# Minibinder design review: peptidoglycan-recognition protein LF-like

The target is peptidoglycan-recognition protein LF-like isoform X1 from Macrosteles quadrilineatus.

Target sequence: MPILHDDPAMYISLVTKAEWEGKPALGDLPPVEPPVPFVRYTYTSTETCKTLEHCSRIMQDLQKYDTEEKGLPDIRYNFVVGGDGKVYEGRGWEKDAQRPPEFDHLKGKCIDIAYCGNYKDENPPMKMLKAGLNCLTQGLKYQHISPCFEVVPYNFTGQAEEQSDQLENQSLPDSTEQKPE

Starting binder: MEEIFKRYLEEIEKIENPVIARAFRSFFSYLFYNMEKFFKKGTVTEEEAKEYLSKVFRELKELLEELEEIFQ

Co-folded model of the target and the binder:
């Protein structure tokens, strides 16, 4: 099982920023106020990946796009679930993700978990869903996430959720079918 | 699909650890919400959505013992 540390407890299969060869954040990242009351699920709008090498490359591309094209200090997500069933560290548990303005009320209060791929018209495969659930459970165990948490997409209507996901998931140029609506 | 969803929520509420029960409920509700979206868009049939939700519930429930160990 994915014991990523010397601890005997079961852990998610985590690929650290160092392991996927990410760069340090370009500046200070705003903190979260643990335990956070919200978890946001989204997707990257990239191709998915099935190997450590491919998923690492996508993580690097996401970070590069967010820092060089979007002017962000780091990749925008807390965690990314790869198609290989591993969880890739983005900003981690202690720093706030970057979200579209309609989610400004979540600042400091949310962990964003993105599924690597384009899931506009289908849910991620079971392997990825299991990894996402394990990631959530770890957050709950270590009090990064409140036991009373709520799941976002936060919406006023169901349509706002789709528009928000499309805006969030257009982080890379190859997200060609993702349009803000 | 709504009746299947309610049946699975009832099964989830039987999970003894309330934090794990909430995690399952929130995760399954999110997937149900997505399947309703796909059904309304016409990208899945009602039968395909029901089969998906049944499969997901069964497979996620198989993780229950693992998740409870994480909480130990």
């Amino acid at each position: 099982m994915p014991i990523l540390h010397d601890d005997p407890a079961m852990y998610i299969s985590l690929v650290t920023k160092a392991e996927w060869e990410g760069k340090p954040a370009l500046g200070d990242l705003p903190p979260v106020e643990p335990p956070v009351p919200f978890v946001r699920y989204t997707y990257t709008s990239t191709e998915t990946c099935k190997t450590l090498e491919h998923c690492s490359r996508i993580m690097q591309d996401l970070q590069k796009y967010d820092t060089e094209e979007k002017g962000l200090p780091d990749i925008r997500y807390n965690f990314v679930v790869g198609g290989d069933g591993k969880v890739y560290e983005g900003r981690g548990w202690e720093k706030d993700a970057q979200r579209p303005p309609e989610f400004d009320h979540l600042k400091g209060k949310c962990i964003d978990i993105a599924y690597c791929g384009n899931y506009k018209d289908e849910n991620p495969p079971m392997k990825m869903l299991k990894a996402g659930l394990n990631c959530l459970t770890q957050g709950l165990k270590y009090q990064h996430i409140s036991p009373c948490f709520e799941v976002v997409p936060y919406n006023f209507t169901g349509q706002a959720e789709e528009q928000s996901d499309q805006l969030e998931n257009q982080s890379l140029p190859d997200s060609t079918e993702q349009k803000p609506e | 699909m709504e009746e299947i969803f309610k049946r699975y929520l009832e099964e989830i509420e039987k999970i003894e650890n309330p934090v794990i029960a909430r995690a399952f409920r929130s995760f399954f509700s999110y997937l149900f919400y997505n399947m309703e979206k796909f059904f309304k868009k016409g990208t899945v049939t009602e039968e395909e959505a029901k089969e998906y939700l049944s499969k997901v519930f069964r497979e996620l429930k198989e993780l229950l013992e693992e998740l409870e160990e994480i909480f130990q």

All structures and outcomes here are computational predictions, not measurements.

## 1. Arg22Phe/Leu31Arg/Lys37Ile/Phe38Leu

In the binder's second helix, Arg22 hydrogen-bonds to the target's Pro147–Phe149 backbone, Leu31 touches target Asn123 and Leu129, Phe38 covers the target's Lys120–Glu122 loop, and Lys37 has no steady partner. If tested, this variant should come out far behind the starting baseline. No reliable pose emerges, so the contacts cannot explain why.

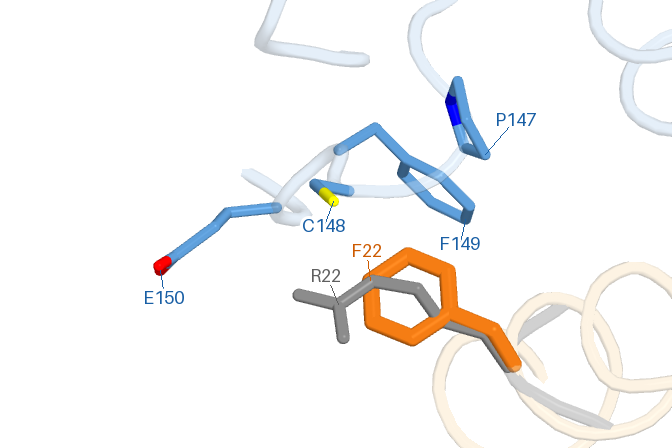
Arg22Phe laid onto the earlier pose near target Pro147–Glu150, with the old side chain gray, the new one orange and target residues blue. Here and below, any dashes link polar atoms that lie close in one sampled model; the description keeps to bonds found in a majority of the models.

## 2. Ala23Met

Binder Ala23, in helix 2, touches only target Leu136. With methionine here, the binder is predicted to bind better, and this becomes the baseline. Met23 also reaches target Leu133, Thr137, Leu140 and Phe149. Its long, flexible side chain probably fills hydrophobic space that alanine leaves empty.

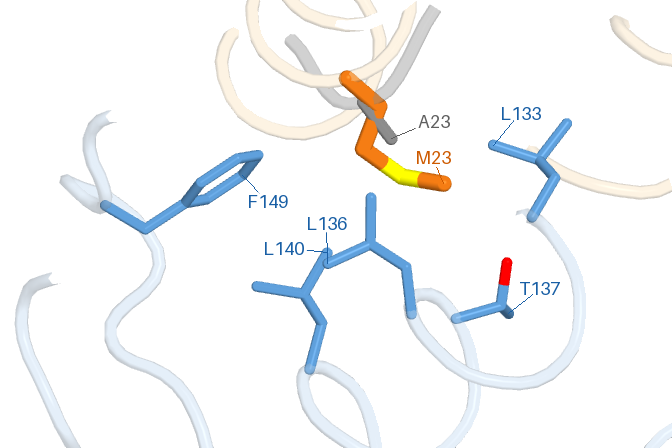
Ala23Met with target Leu133, Leu136, Thr137, Leu140 and Phe149.

## 3. Leu31Phe/Phe38Ala/Lys41Arg/Phe71Ile

Binder Leu31 touches target Asn123 and Leu129, Phe38 covers target Lys120–Asn123, Lys41 pairs with target Asp121, and Phe71, in helix 3, meets target Thr137 and Leu140. If these replacements are introduced, the predicted verdict is severe impairment. Phe31 and Arg41 keep similar partners, but Ala38 leaves the loop, Ile71 loses Leu140 and the pose shifts. Lost packing at both ends of the interface may be responsible.

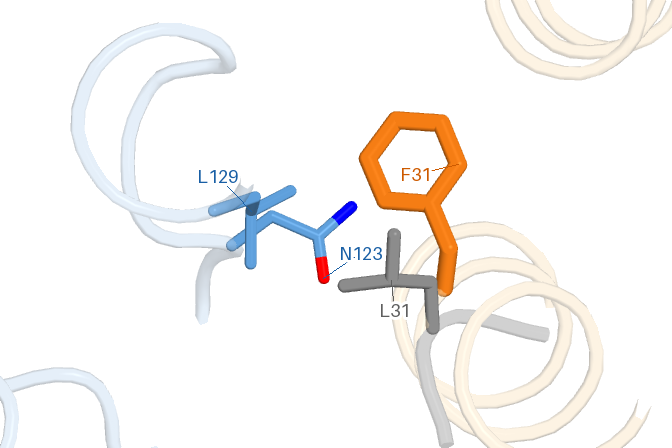
Leu31Phe with target Asn123 and Leu129.

## 4. Phe38Asn/Leu67Val

Binder Phe38 lies along the target's Lys120–Asn123 loop, while Leu67, in helix 3, rests on target Thr137. This variant is one to drop, with far weaker predicted binding. Asn38 hydrogen-bonds to the target's Asp121 backbone, Val67 meets target Met10 instead, and the binder moves. One hydrogen bond may be poor compensation for the ring's packing, though either replacement could contribute.

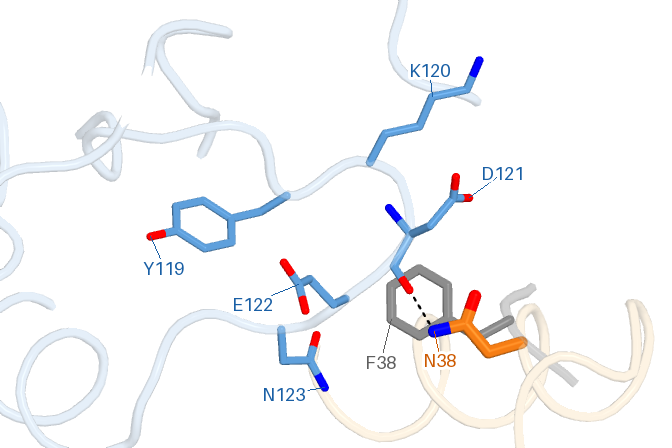
Phe38Asn with target Tyr119–Asn123.

## 5. Asn34Phe/Leu63Trp

Binder Asn34 hydrogen-bonds to target Asn123, and Leu63, in helix 3, grazes target Leu133. Set against the baseline, the variant's predicted binding is inferior. Phe34 trades Asn123 for target Tyr154, and Trp63 contacts target Leu133 and Asn134. The pose shifts, perhaps to accommodate the added bulk.

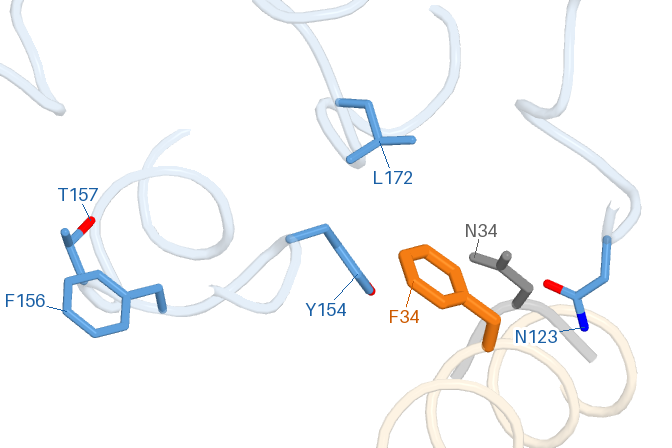
Asn34Phe with target Asn123, Tyr154, Phe156 and Thr157.

## 6. Lys41Glu

Binder Lys41 forms a salt bridge with target Asp121 and a hydrogen bond to the target's Lys120 backbone. Predicted binding after Lys41Glu is on par with the baseline, which stays. Glu41 puts like charges close together without evident cost, suggesting that the original salt bridge contributes little.

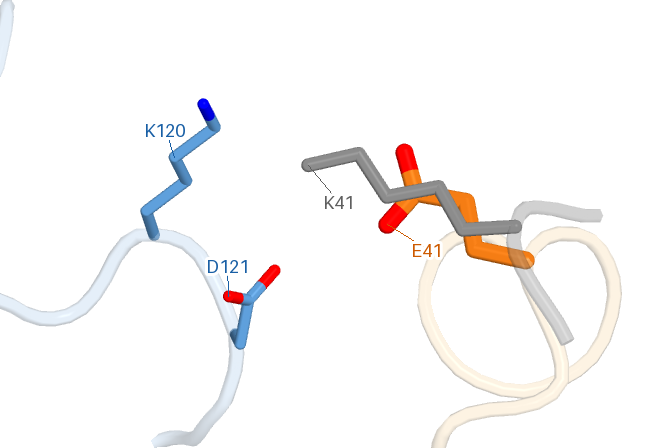
Lys41Glu with target Lys120 and Asp121.

## 7. Ser26Phe/Asn34Leu

In binder helix 2, Ser26 touches target Phe149 and Val151, and Asn34 hydrogen-bonds to target Asn123. If tested, the pair should come out behind the baseline. Phe26 keeps only Val151, Leu34 touches Asn123 without the bond, and binder Tyr30 loses target Tyr41. Crowding at position 26 is a possible cause, but it is not isolated.

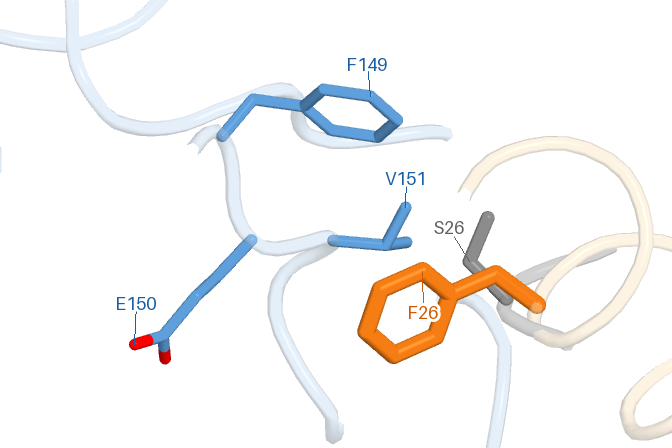
Ser26Phe with target Phe149, Glu150 and Val151.

## 8. Met23Gln/Ser26Leu

Binder Met23 occupies the hydrophobic patch around target Leu140, and Ser26 adjoins target Phe149 and Val151. As for this pair, the binder ends up with weaker modelled binding. Gln23 stays in place and hydrogen-bonds to target Thr137, while Leu26 keeps serine's partners. Burying a polar amide may cost more than that bond returns, or leucine may be too large.

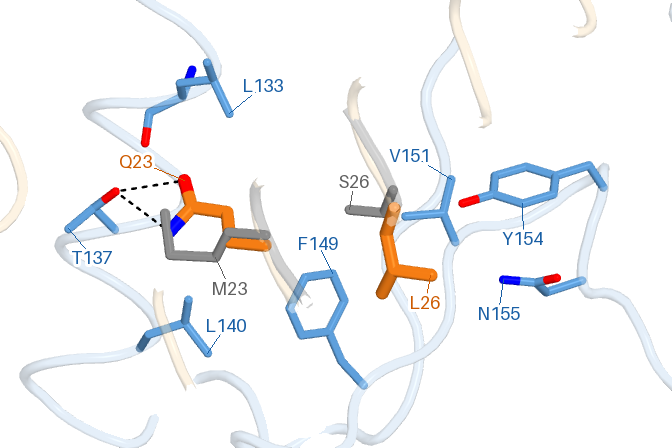
Met23Gln/Ser26Leu with target Leu133, Thr137, Leu140, Phe149 and Val151.

## 9. Tyr30Phe/Tyr52Met

Binder Tyr30, in helix 2, rests against target Tyr41, and Tyr52, in helix 3, against target Asn123. If both are replaced, the predicted verdict is no change, so the baseline stays. Phe30 adds target Asn155 and Phe156, while Met52 only skims target Asn123, Pro124 and Leu129. Neither hydroxyl appears essential.

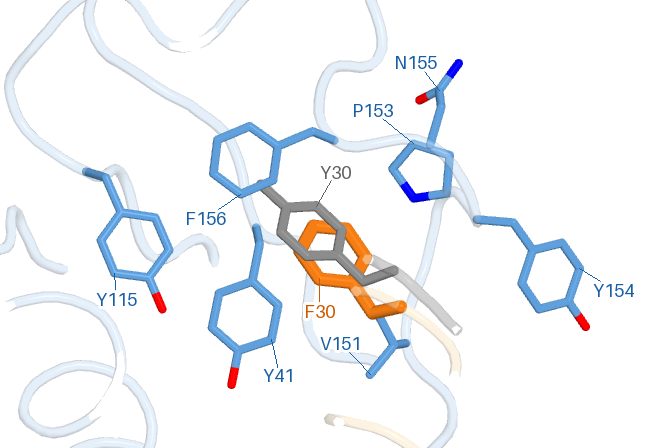
Tyr30Phe with target Tyr41, Val151 and Pro153–Phe156.

## 10. Tyr52Met

This round replaces only binder Tyr52, the neighbor of target Asn123. The variant offers no predicted gain or loss and is not carried forward. Met52 again makes only glancing contact. Together with round 9, this suggests that Tyr30Phe is also roughly neutral.

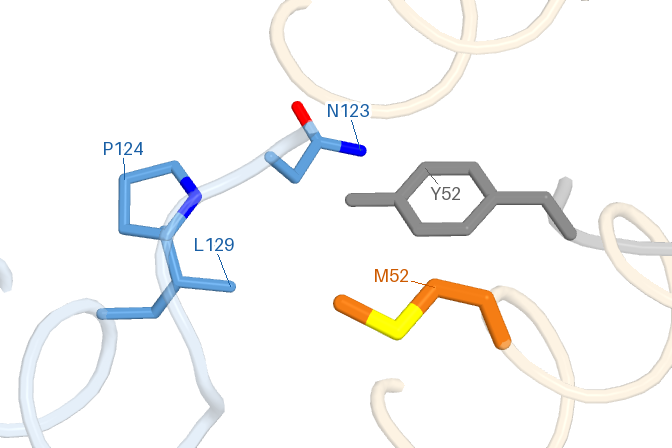
Tyr52Met with target Asn123, Pro124 and Leu129.

## 11. Val19Leu/Arg22His

Early in binder helix 2, Val19 touches target Leu140 and Pro147, while Arg22 lies against target Cys148 and Phe149 and bonds to the latter's backbone. Against the baseline, predicted binding proves superior, and both replacements carry forward. Leu19 keeps valine's partners, His22 preserves the backbone bond, and binder Tyr33 gains target Phe156. A snugger fit is plausible, but neither replacement can be credited alone.

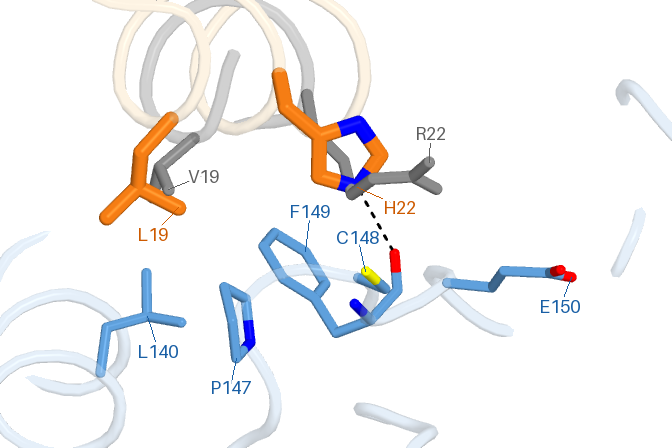
Val19Leu/Arg22His with target Leu140 and Pro147–Glu150.

## 12. His22Phe

Binder His22 both touches target Phe149 and hydrogen-bonds to its backbone. Binding after His22Phe is computed to be far worse than the baseline's. Phe22 contacts target Cys148 and Phe149 but cannot supply the bond. Since arginine and histidine both can, this position probably needs a hydrogen-bonding side chain, and a ring alone is insufficient.

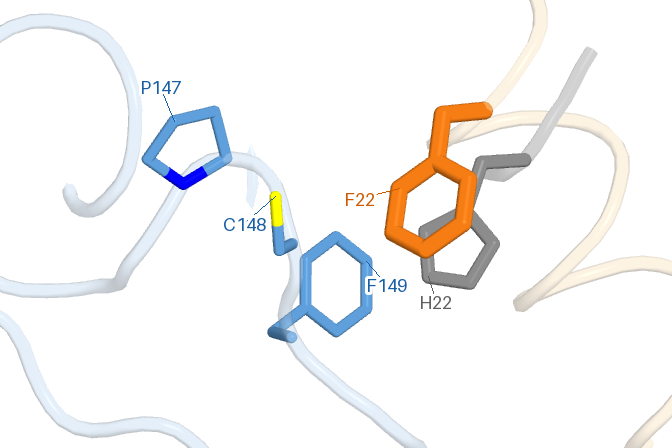
His22Phe with target Pro147, Cys148 and Phe149.

## 13. Val56Asn

Binder Val56, in helix 3, sits against target Met126. If tested, Val56Asn should come out behind the baseline. Asn56 still touches Met126 but gains no hydrogen bond to the target. A polar amide likely suits this greasy neighbor less well than valine does.

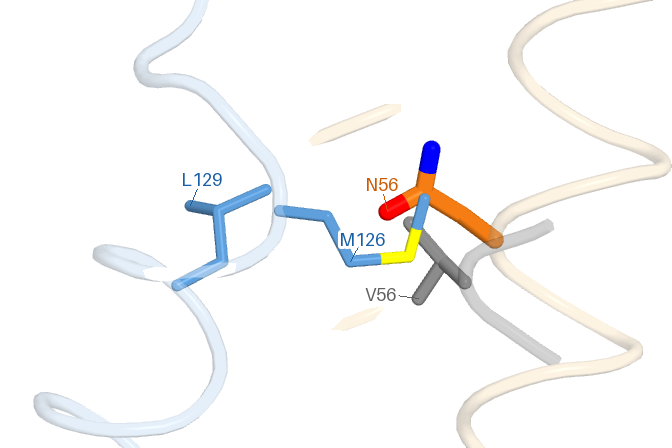
Val56Asn with target Met126 and Leu129.

## 14. Asn34Ile/Met35Gln/Phe38Arg/Tyr52Phe

These binder residues surround target Asn123: Asn34 hydrogen-bonds to it, Met35 brushes it, Tyr52 leans on it, and Phe38 covers it and the preceding loop. With all four replaced, the binder is expected to bind better, making a new baseline.

Arg38 hydrogen-bonds to the backbone of target Tyr119, Lys120 and Glu122. Both Arg38 and Gln35 bond to Asn123, which Ile34 now only grazes, and Phe52 adds target Leu129. Arginine's guanidinium group suits exposed backbone carbonyls, so this polar network probably helps, although the individual contributions are unresolved.

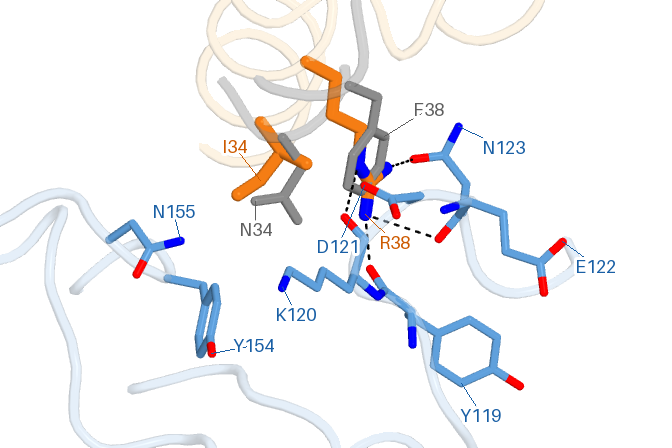
Asn34Ile/Phe38Arg with target Tyr119–Asn123, Tyr154 and Asn155.

## 15. Ile34Met/Phe52Tyr

Binder Ile34 lightly touches target Asn123, and Phe52 contacts target Asn123 and Leu129. If this pair is introduced, the predicted verdict is impairment. Met34 has no steady partner, Tyr52 keeps the same neighbors, and binder Arg38 loses its packing against target Glu122. These small differences do not clearly explain the result.

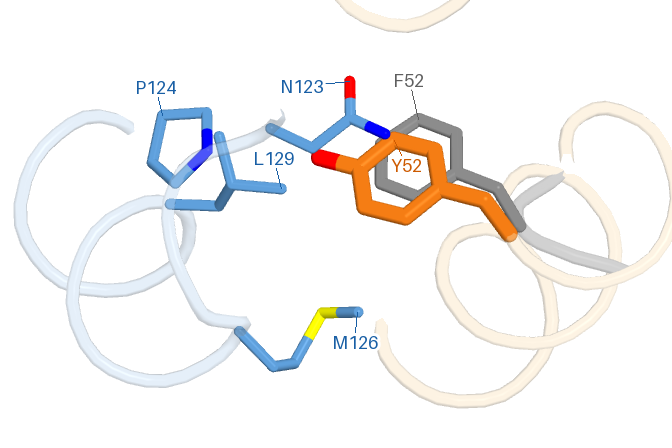
Phe52Tyr with target Asn123, Pro124, Met126 and Leu129.

## 16. Leu67Gly

Binder Leu67, late in helix 3, contacts target Met10 and Thr137. This variant is set aside, as its predicted binding is weaker. Gly67 hardly reaches Met10 and loses Thr137. Removing the side chain likely costs packing, and glycine may also loosen the helix.

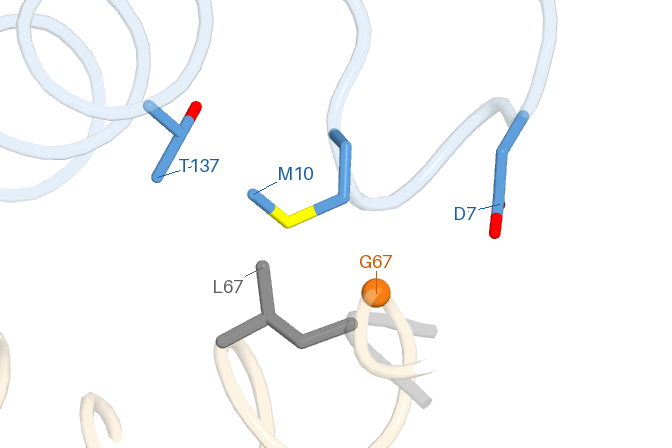
Leu67Gly with target Asp7, Met10 and Thr137.

## 17. Leu19Arg/Arg38Gln/Lys41Val/Phe52Ala

Binder Leu19 touches target Leu140 and Pro147, Arg38 grips the target's Tyr119–Asn123 loop, Phe52 meets target Asn123 and Leu129, and Lys41 now lacks a steady partner. Set against the baseline, the variant's predicted binding is far inferior. No dependable pose is found. A charge on the hydrophobic patch and lost loop contacts are possible causes.

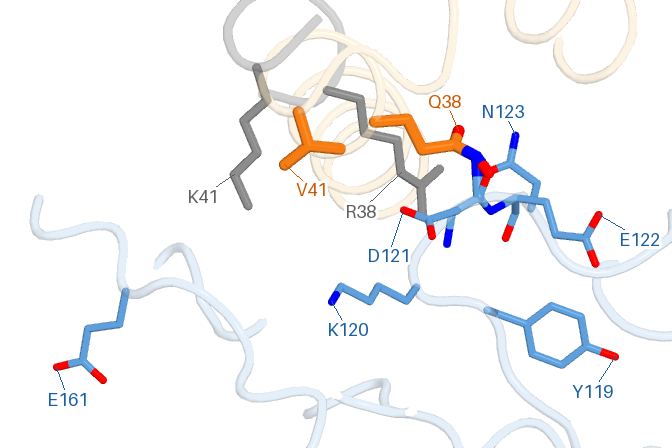
Arg38Gln/Lys41Val with target Tyr119–Asn123 and Glu161.

## What the predictions favor

The best design comes from round 14 and carries Val19Leu/Arg22His/Ala23Met/Asn34Ile/Met35Gln/Phe38Arg/Tyr52Phe. Its interface is confidently modelled, and its predicted binding is far better than the starting binder's.

Final binder: MEEIFKRYLEEIEKIENPLIAHMFRSFFSYLFYIQEKRFKKGTVTEEEAKEFLSKVFRELKELLEELEEIFQ

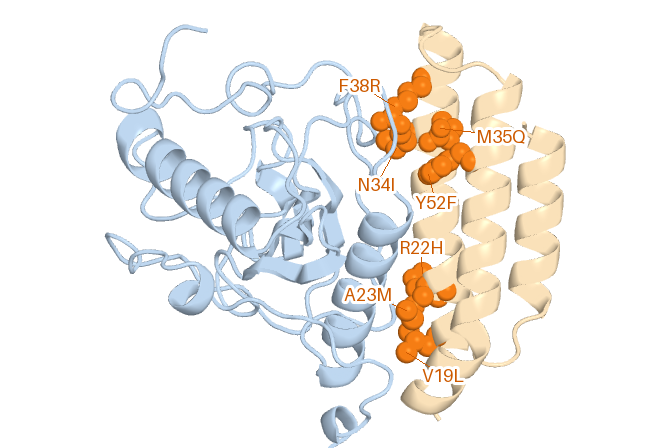
The final complex, with the target pale blue, the binder pale orange and side chains that differ from the start as orange spheres.

The predictions favor a hydrophobic center with hydrogen bonds on either side. Binder Leu19, Met23, Phe27 and Phe71 cover the target surface around Leu133, Thr137, Leu140 and Phe149, with the clearest evidence for methionine at 23. Nonpolar side chains also suit binder position 56, against target Met126, and position 67, against target Met10 and Thr137.

On one side, binder position 22 favors a hydrogen bond to the target's Phe149 backbone. On the other, Arg38 and Gln35, alongside Ile34 and Phe52, are favored as a set around the target's Tyr119–Asn123 loop. Binder positions 30, 41 and 52 tolerate some variation in the baseline where this is tested.

The predictions argue against phenylalanine at binder position 22, asparagine at 56 and glycine at 67. Shorter side chains at 38, bulk at 26 and polar residues at 19 or 23 also look unfavorable, though that evidence comes only from combined replacements.